The target was a cysteine-rich secretory family protein from an unclassified Streptomyces: MRTTTTLIRRLCAAACAAPLLFAGAAGAGAAVTLAPAASSGEILQLINAERSKANCPALQENAQLTKAAQTFADDASKNHLTNHTGSDGSSYTQRIKDAGYNAGPSAENMSWGTTDAKTIVDGWMNSSGHRGNIVNCSFKDTGVAVSGDYAVQVFASPG

The starting design was a 90-residue minibinder: MTPFELIAKVLEKLDTKEGRKSVVKALKNHPFFEDLAEAVGVKTLEELEEVVDEASAEEFKEVVEENVFPPMMFVPKGVDAKEVLKELLQ

Backbone model:
Amino acid sequence: MRTTTTLIRRLCAAACAAPLLFAGAAGAGAAVTLAPAASSGEILQLINAERSKANCPALQENAQLTKAAQTFADDASKNHLTNHTGSDGSSYTQRIKDAGYNAGPSAENMSWGTTDAKTIVDGWMNSSGHRGNIVNCSFKDTGVAVSGDYAVQVFASPG
Amino acid sequence: MTPFELIAKVLEKLDTKEGRKSVVKALKNHPFFEDLAEAVGVKTLEELEEVVDEASAEEFKEVVEENVFPPMMFVPKGVDAKEVLKELLQ
């Protein structure tokens, strides 16, 4: 028979974790900070640091992939999207093609709800599918975009 | 409706024991169930419902805020976070 002490100990252990989905959300108003949101450059720098740890070549920023990422980040921010399908029904592979990049393998990572570059990259690295895209040494090119609290990274190799 | 507005409504639903049980039952079919169950050290829906019976609303809401909602921010392939949140509101 289980005891209240056991359940309280489990809940206390979980509650000791810090962070905060709502760190900036809940209308706290006190010191409304204008601290800069993550830039796409800062995210790329952190991504290439993770790739270096995994012995992958650094990704090279590509203007066409950045256009594909920015188009979707803007769409997702405006339309509050929480999956990888554009409001027009587009997939990330269609957006890459529409931006003029002739891709072989490609992938996309996406997040919402935070503007902190380290939190974004750590969140992706703590998710096996997203981490798999970041440390896939076969990708050569990338585009990273931010819009509001949305971040999008597109990965590809030439076809 | 924004994902944050949906989260606020889910948190409000967690104020009652009936709401907490409804939310854990709806989570059963999504990967976020395992995030919640692991956070409180259980494996089954029945065990999680027992946690709901014994925990305060405040304690349970904190666990959900720290362990269930953050994985939704990093859009898993094949998952639509807004649709999951809507299902929790049922």

The site lay around the target's Met110–Trp112 strand. The binder's Met72 and Met73 made backbone hydrogen bonds to target Trp112, against which Pro3, Phe4 and Ile7 of binder helix 1 also rested. Binder Phe74 sat among target Ser111, Ile120, Gly123 and Trp124, while binder Val75 and Asp80–Lys82 met the target loop containing Thr82. Further contacts reached the target's N-terminal stretch.

All structures and shifts in binding were computed, not measured. Each trial altered the best design so far, called the parent sequence.

Trial 1, p.Phe4Gln + p.Val79Tyr, was expected to leave affinity about the same. In helix 1, Phe4 had lain against target Ala25, Trp112 and Gly113, whereas glutamine hydrogen-bonded to target Asp149. That polar contact may have offset the lost aromatic packing. Loop position 79 only grazed target Thr82 and Asn83 with either side chain. Neither change was kept.

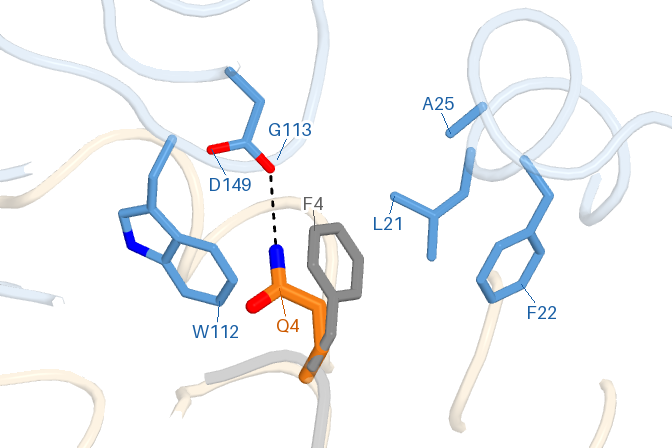
The p.Phe4Gln change, with the old side chain gray, the new one orange, and target residues including Trp112 and Asp149 blue. Here and below, any dashes link polar atoms that lie close in one sampled model; the description keeps to bonds found in a majority of the models.

In trial 2, p.Glu62Lys + p.Glu65Asp made no appreciable difference to predicted affinity, and the parent sequence stood. Position 62 in helix 5 touched target Ala15 with either charge, suggesting that charge mattered little there. The shorter Asp65 scarcely reached target Phe22, on which glutamate had rested.

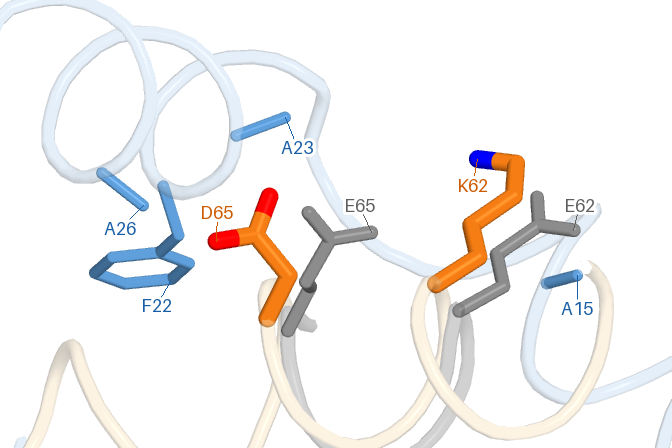
The p.Glu62Lys and p.Glu65Asp changes near target Ala15 and Phe22.

Trial 3 combined p.Phe4Arg + p.Met73Leu + p.Phe74Asn + p.Val75Thr and was expected to reduce affinity greatly. No reliable complex emerged, so only the old contacts offer clues. Binder Met73 had lain along target Trp112–Thr114, Phe74 against target Ile120 and Trp124, and Val75 against target Met110. Polar side chains at 74 and 75 probably suited these hydrophobic surfaces poorly, although no single change can be blamed.

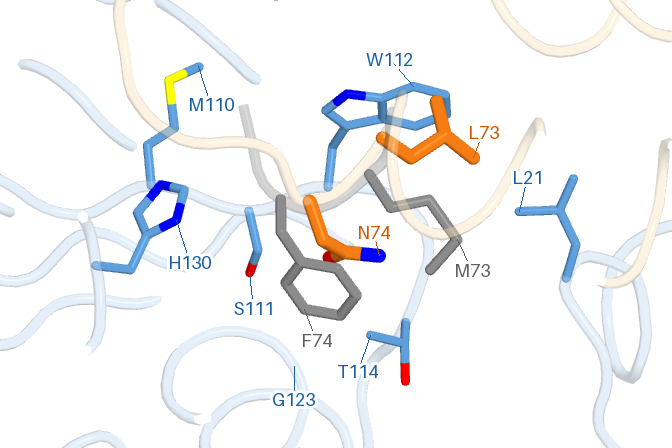
The p.Met73Leu and p.Phe74Asn changes overlaid on the earlier pose, with target Met110, Trp112 and Gly123.

A large reduction in affinity was also expected from trial 4, p.Pro3Ile + p.Phe4Glu + p.Asp35Glu + p.Val75Glu. The variant could not be placed with confidence. Binder Val75 had nestled among target Thr82, Asn83 and Met110, where a carboxylate would probably pay heavily for shedding water. The helix 1 changes may also have disturbed packing on target Trp112, while binder Asp35 had no stable contact to lose.

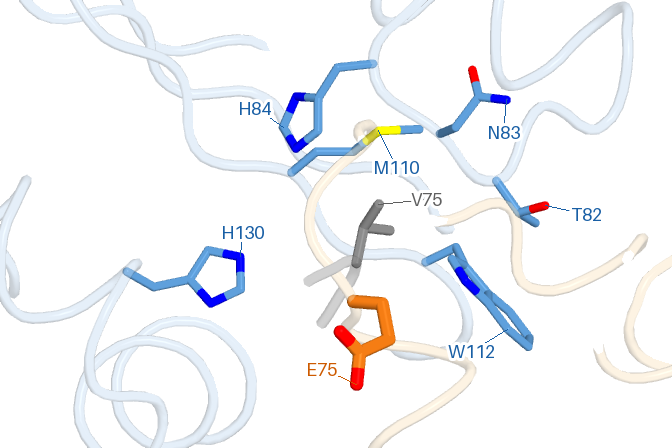
The p.Val75Glu change overlaid on the earlier pose, with target Thr82, Asn83 and Met110.

For trial 5, p.Pro3Gln + p.Phe69His, the prediction was much lower affinity. Binder Pro3 had touched target Thr82 and Trp112, and Phe69 in helix 5 had leaned on target Phe22. Both replacements were more polar and may have weakened this packing, but the variant's placement was too uncertain to tell.

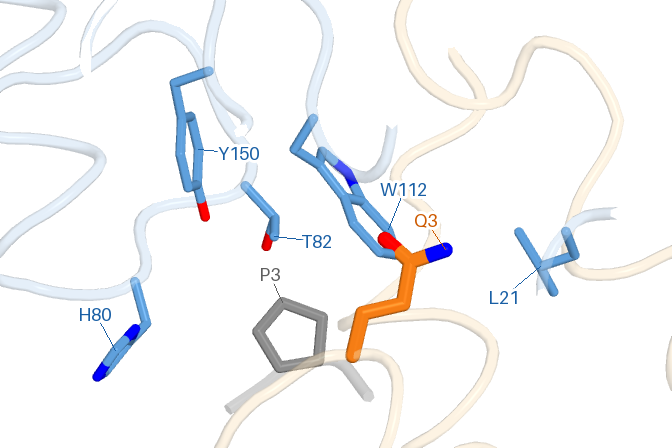
The p.Pro3Gln change overlaid on the earlier pose, with target His80, Thr82 and Trp112.

Trial 6, p.Leu11Val + p.Glu65Trp + p.Phe74Glu + p.Val75Gln, was expected to reduce affinity sharply. It gave no dependable pose. Binder Leu11 and Glu65 had both contacted target Phe22. As in trial 3, the hydrophobic pair at 74 and 75 became polar, this time with a charge replacing the ring beside target Ile120 and Trp124. That shared feature is a plausible cause, though neither trial isolated it.

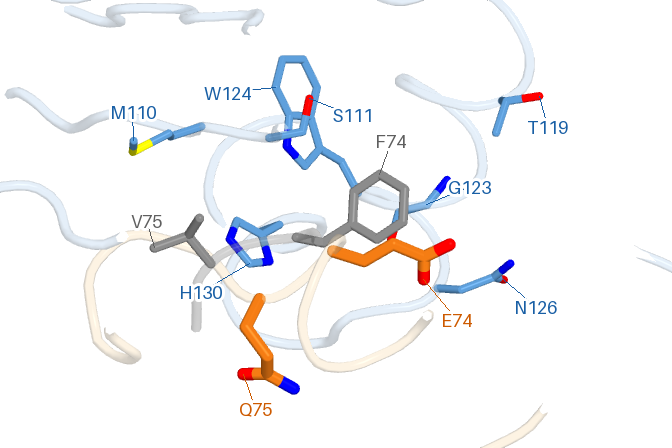
The p.Phe74Glu and p.Val75Gln changes overlaid on the earlier pose, with target Met110, Trp124 and His130.

Trial 7, p.Pro76Thr + p.Gly78Asp, was expected to enhance affinity and became the parent sequence. In this binder loop, Thr76 only brushed target Ser127 and His130, much as proline had brushed His130, and position 78 made no lasting contact either way. Elsewhere, binder Pro3 gained packing on target His80 and binder Met72 on target Trp112, while binder Phe4 left Trp112 and Val75 left target Thr82 and Asn83. Replacing proline and glycine alters the shapes a backbone can adopt, so the benefit may have been indirect.

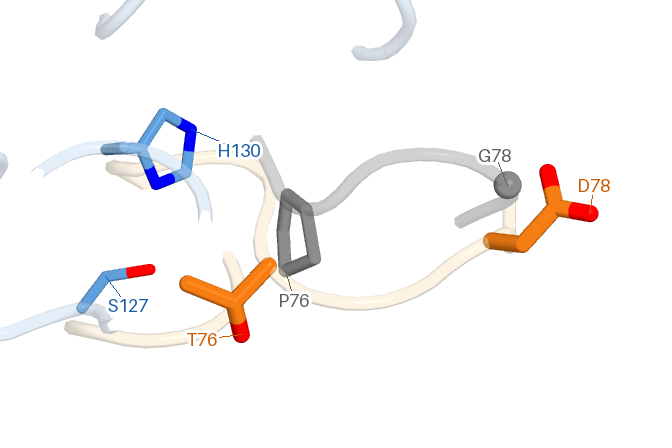
The p.Pro76Thr and p.Gly78Asp changes, with target Ser127 and His130.

With p.Ala8Glu + p.Pro70Arg, trial 8 left expected affinity essentially unchanged and was not carried forward. Binder position 8 stayed clear of the target. In helix 5, arginine rested on target Leu21 as proline had, perhaps using the nonpolar part of its long side chain.

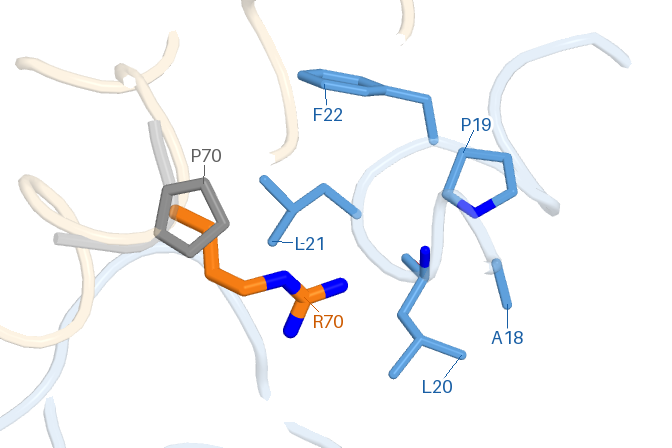
The p.Pro70Arg change near target Leu21 and Phe22.

Trial 9 introduced p.Glu54His + p.Glu65Tyr + p.Met72Gln + p.Asp80Tyr, which together were expected to reduce affinity severely. In the parent sequence, Glu54 had hydrogen-bonded to target Thr4 and Asp80 to target Thr82, while Glu65 lay against target Phe22 and Met72 against target Trp112. A bulky tyrosine might not reproduce aspartate's short polar link, and glutamine is a less hydrophobic partner for tryptophan than methionine. Without a trustworthy pose, both explanations remain tentative.

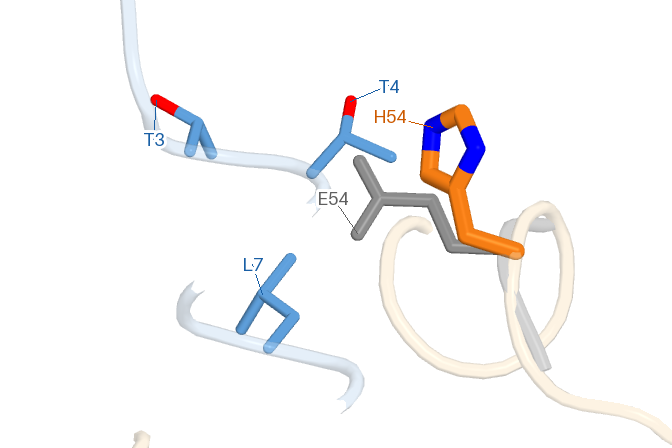
The p.Glu54His change overlaid on the earlier pose, with target Thr3, Thr4 and Leu7.

In trial 10, p.Val75Leu + p.Lys82Ala was expected to reduce affinity by a wide margin. Leucine kept valine's contact with target Met110 and also reached target Thr82, Asn83 and His84. In helix 6, alanine preserved the contacts with target Thr82 but lost lysine's hydrogen bond to the backbone of target His80. Binder Met72 also lost its packing on target Trp112. The missing bond, crowding by leucine, or both could be responsible; touching more of the target did not make a better design.

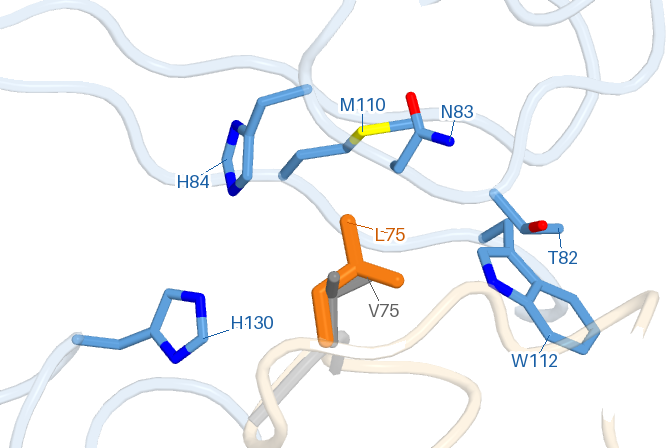
The p.Val75Leu change among target Thr82, Asn83, His84 and Met110.

Trial 11 introduced p.Glu38Lys + p.Val40Ala + p.Pro70Arg + p.Val79Ile, which were expected to enhance affinity and all entered the parent sequence. In helix 3, position 38 remained out of contact, and Ala40 gave up valine's faint touch on target Arg10 and Leu11. Arg70 skimmed target Thr119 in place of proline's packing on target Leu21, and position 79 still only grazed target Thr82.

The binder shifted, returning its Phe4 to target Trp112 and its Val75 to target Thr82 and Asn83, while shedding contacts with target Phe22, Ala25 and His80. This reseating may explain the gain. Arg70 had brought no benefit in trial 8, so any contribution from it probably depended on context.

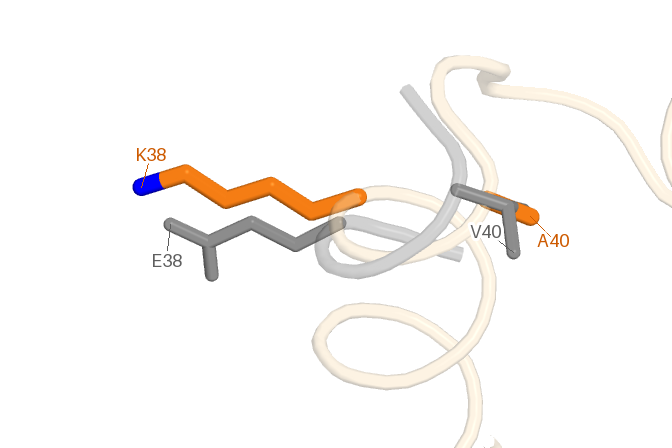
The p.Glu38Lys and p.Val40Ala changes, with the old binder overlaid on the new pose and no target residue near enough to draw.

Trial 12, p.Glu62Gln + p.Glu65Gln, was expected to reduce affinity. The two helix 5 glutamates had by now been free of steady contacts, whereas Gln62 met target Ala15 and Gln65 met target Phe22. The pose moved, taking binder Phe4 off target Trp112 and binder Val75 off target Thr82 and Asn83. Contacts with the target's N-terminal stretch seem to have been a poor exchange for that packing.

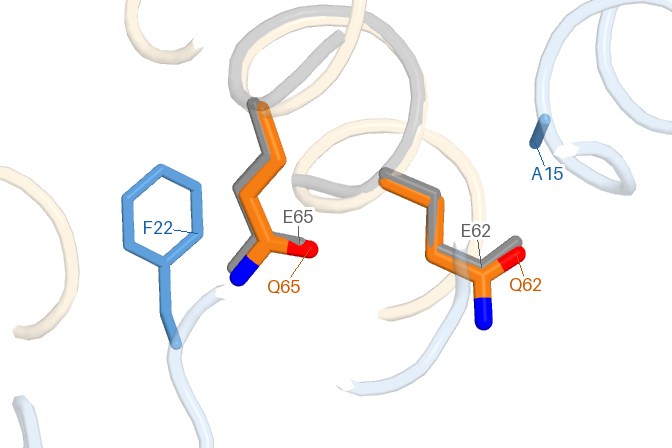
The p.Glu62Gln and p.Glu65Gln changes near target Ala15 and Phe22, with the old binder overlaid on the new pose.

For trial 13, p.Phe4Gln + p.Glu65Arg + p.Glu66Val + p.Lys77Arg, expected affinity fell. Binder Gln4 again traded packing on target Trp112 and Gly113 for a hydrogen bond to target Asp149, and the other new side chains made little or no contact. As the pose shifted, binder Val75 lost its packing on target Thr82 and Asn83 and its backbone bond to target His84. Since Gln4 had been tolerated in trial 1, these losses may have mattered more than the glutamine itself.

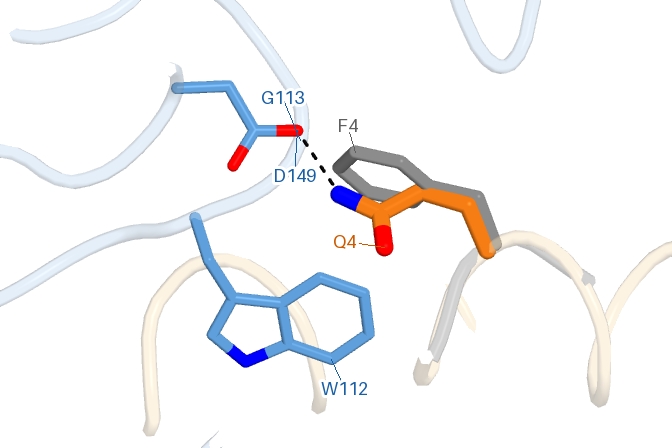
The p.Phe4Gln change near target Trp112, Gly113 and Asp149, with the old binder overlaid on the new pose.

Trial 14, p.Glu62Arg + p.Arg70Val + p.Phe74Tyr + p.Lys82Arg, was expected to hold affinity roughly level and was not adopted. In a shifted pose, binder Tyr74 retained phenylalanine's packing and added a hydrogen bond to the backbone of target Thr119. Binder Arg82 bonded to the target backbone at Asn79 as well as His80. Both thus preserved the original chemistry, which may explain their tolerance. Binder Arg62 reached target Ala15, Ala18 and Leu20, and Val70 reached target Phe22, yet the added contacts brought no net gain.

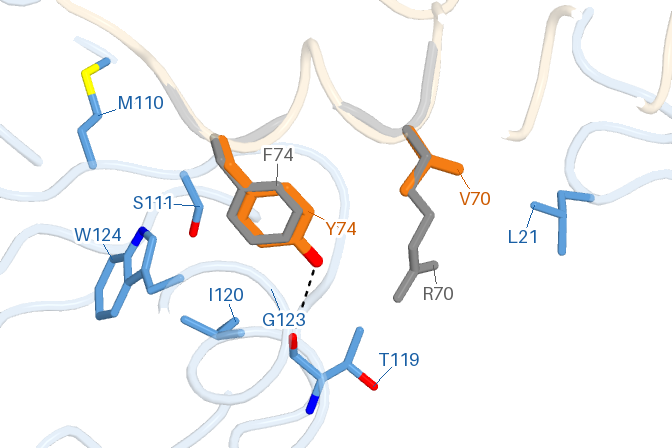
The p.Arg70Val and p.Phe74Tyr changes with target Leu21, Thr119, Ile120 and Trp124, the old binder overlaid on the new pose.

In trial 15, p.Phe4Met + p.Ile7Leu + p.Asp80Tyr + p.Lys82Gly was expected to reduce affinity greatly. No convincing pose was found. Binder Phe4 and Ile7 had rested on target Trp112, and their replacements stayed hydrophobic but differed in shape. The other changes removed side chains that had hydrogen-bonded to target His80, Thr82 and Asn83, and glycine may also have loosened helix 6. Trials 9 and 10 likewise point to these polar links, without isolating them.

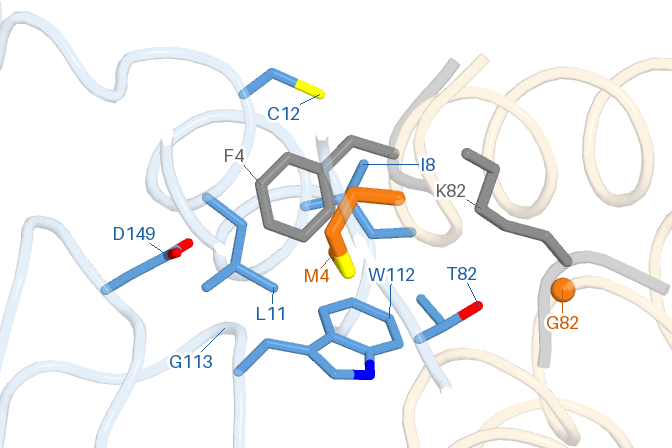
The p.Phe4Met and p.Lys82Gly changes overlaid on the earlier pose, with target Thr82, Trp112 and Gly113.

The best design came from trial 11 and carried p.Glu38Lys + p.Val40Ala + p.Pro70Arg + p.Pro76Thr + p.Gly78Asp + p.Val79Ile. Its interface was modelled with confidence, and together these changes were expected to enhance affinity greatly over the start.

Its sequence was: MTPFELIAKVLEKLDTKEGRKSVVKALKNHPFFEDLAKAAGVKTLEELEEVVDEASAEEFKEVVEENVFRPMMFVTKDIDAKEVLKELLQ

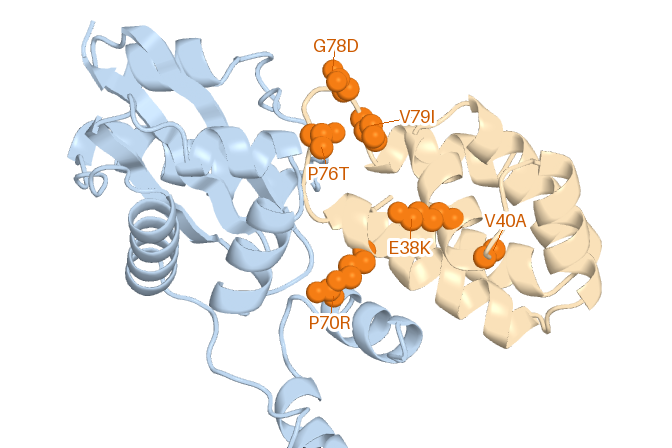
The final complex, with the target pale blue, the binder pale orange and side chains that differ from the start as orange spheres.

The predictions favor a binder that surrounds target Trp112 with nonpolar side chains, here Pro3, Phe4, Ile7 and Met73, and bonds to it through the backbone at 72 and 73. They favor an aromatic ring at binder position 74, phenylalanine or tyrosine, against target Ile120 and Trp124, and a compact hydrophobic valine at 75 against target Met110. Facing the target's His80–Asn83 loop, they favor aspartate at binder position 80 and a long hydrogen-bond donor, lysine or arginine, at 82.

They argue against small polar or charged replacements at binder positions 74 and 75, tyrosine at 80, a truncated side chain at 82, and gaining contact with the target's N-terminal stretch at the expense of the central site. Because changes always came in groups, these preferences are inferences. The predicted gains came from keeping the central residues and altering positions around them.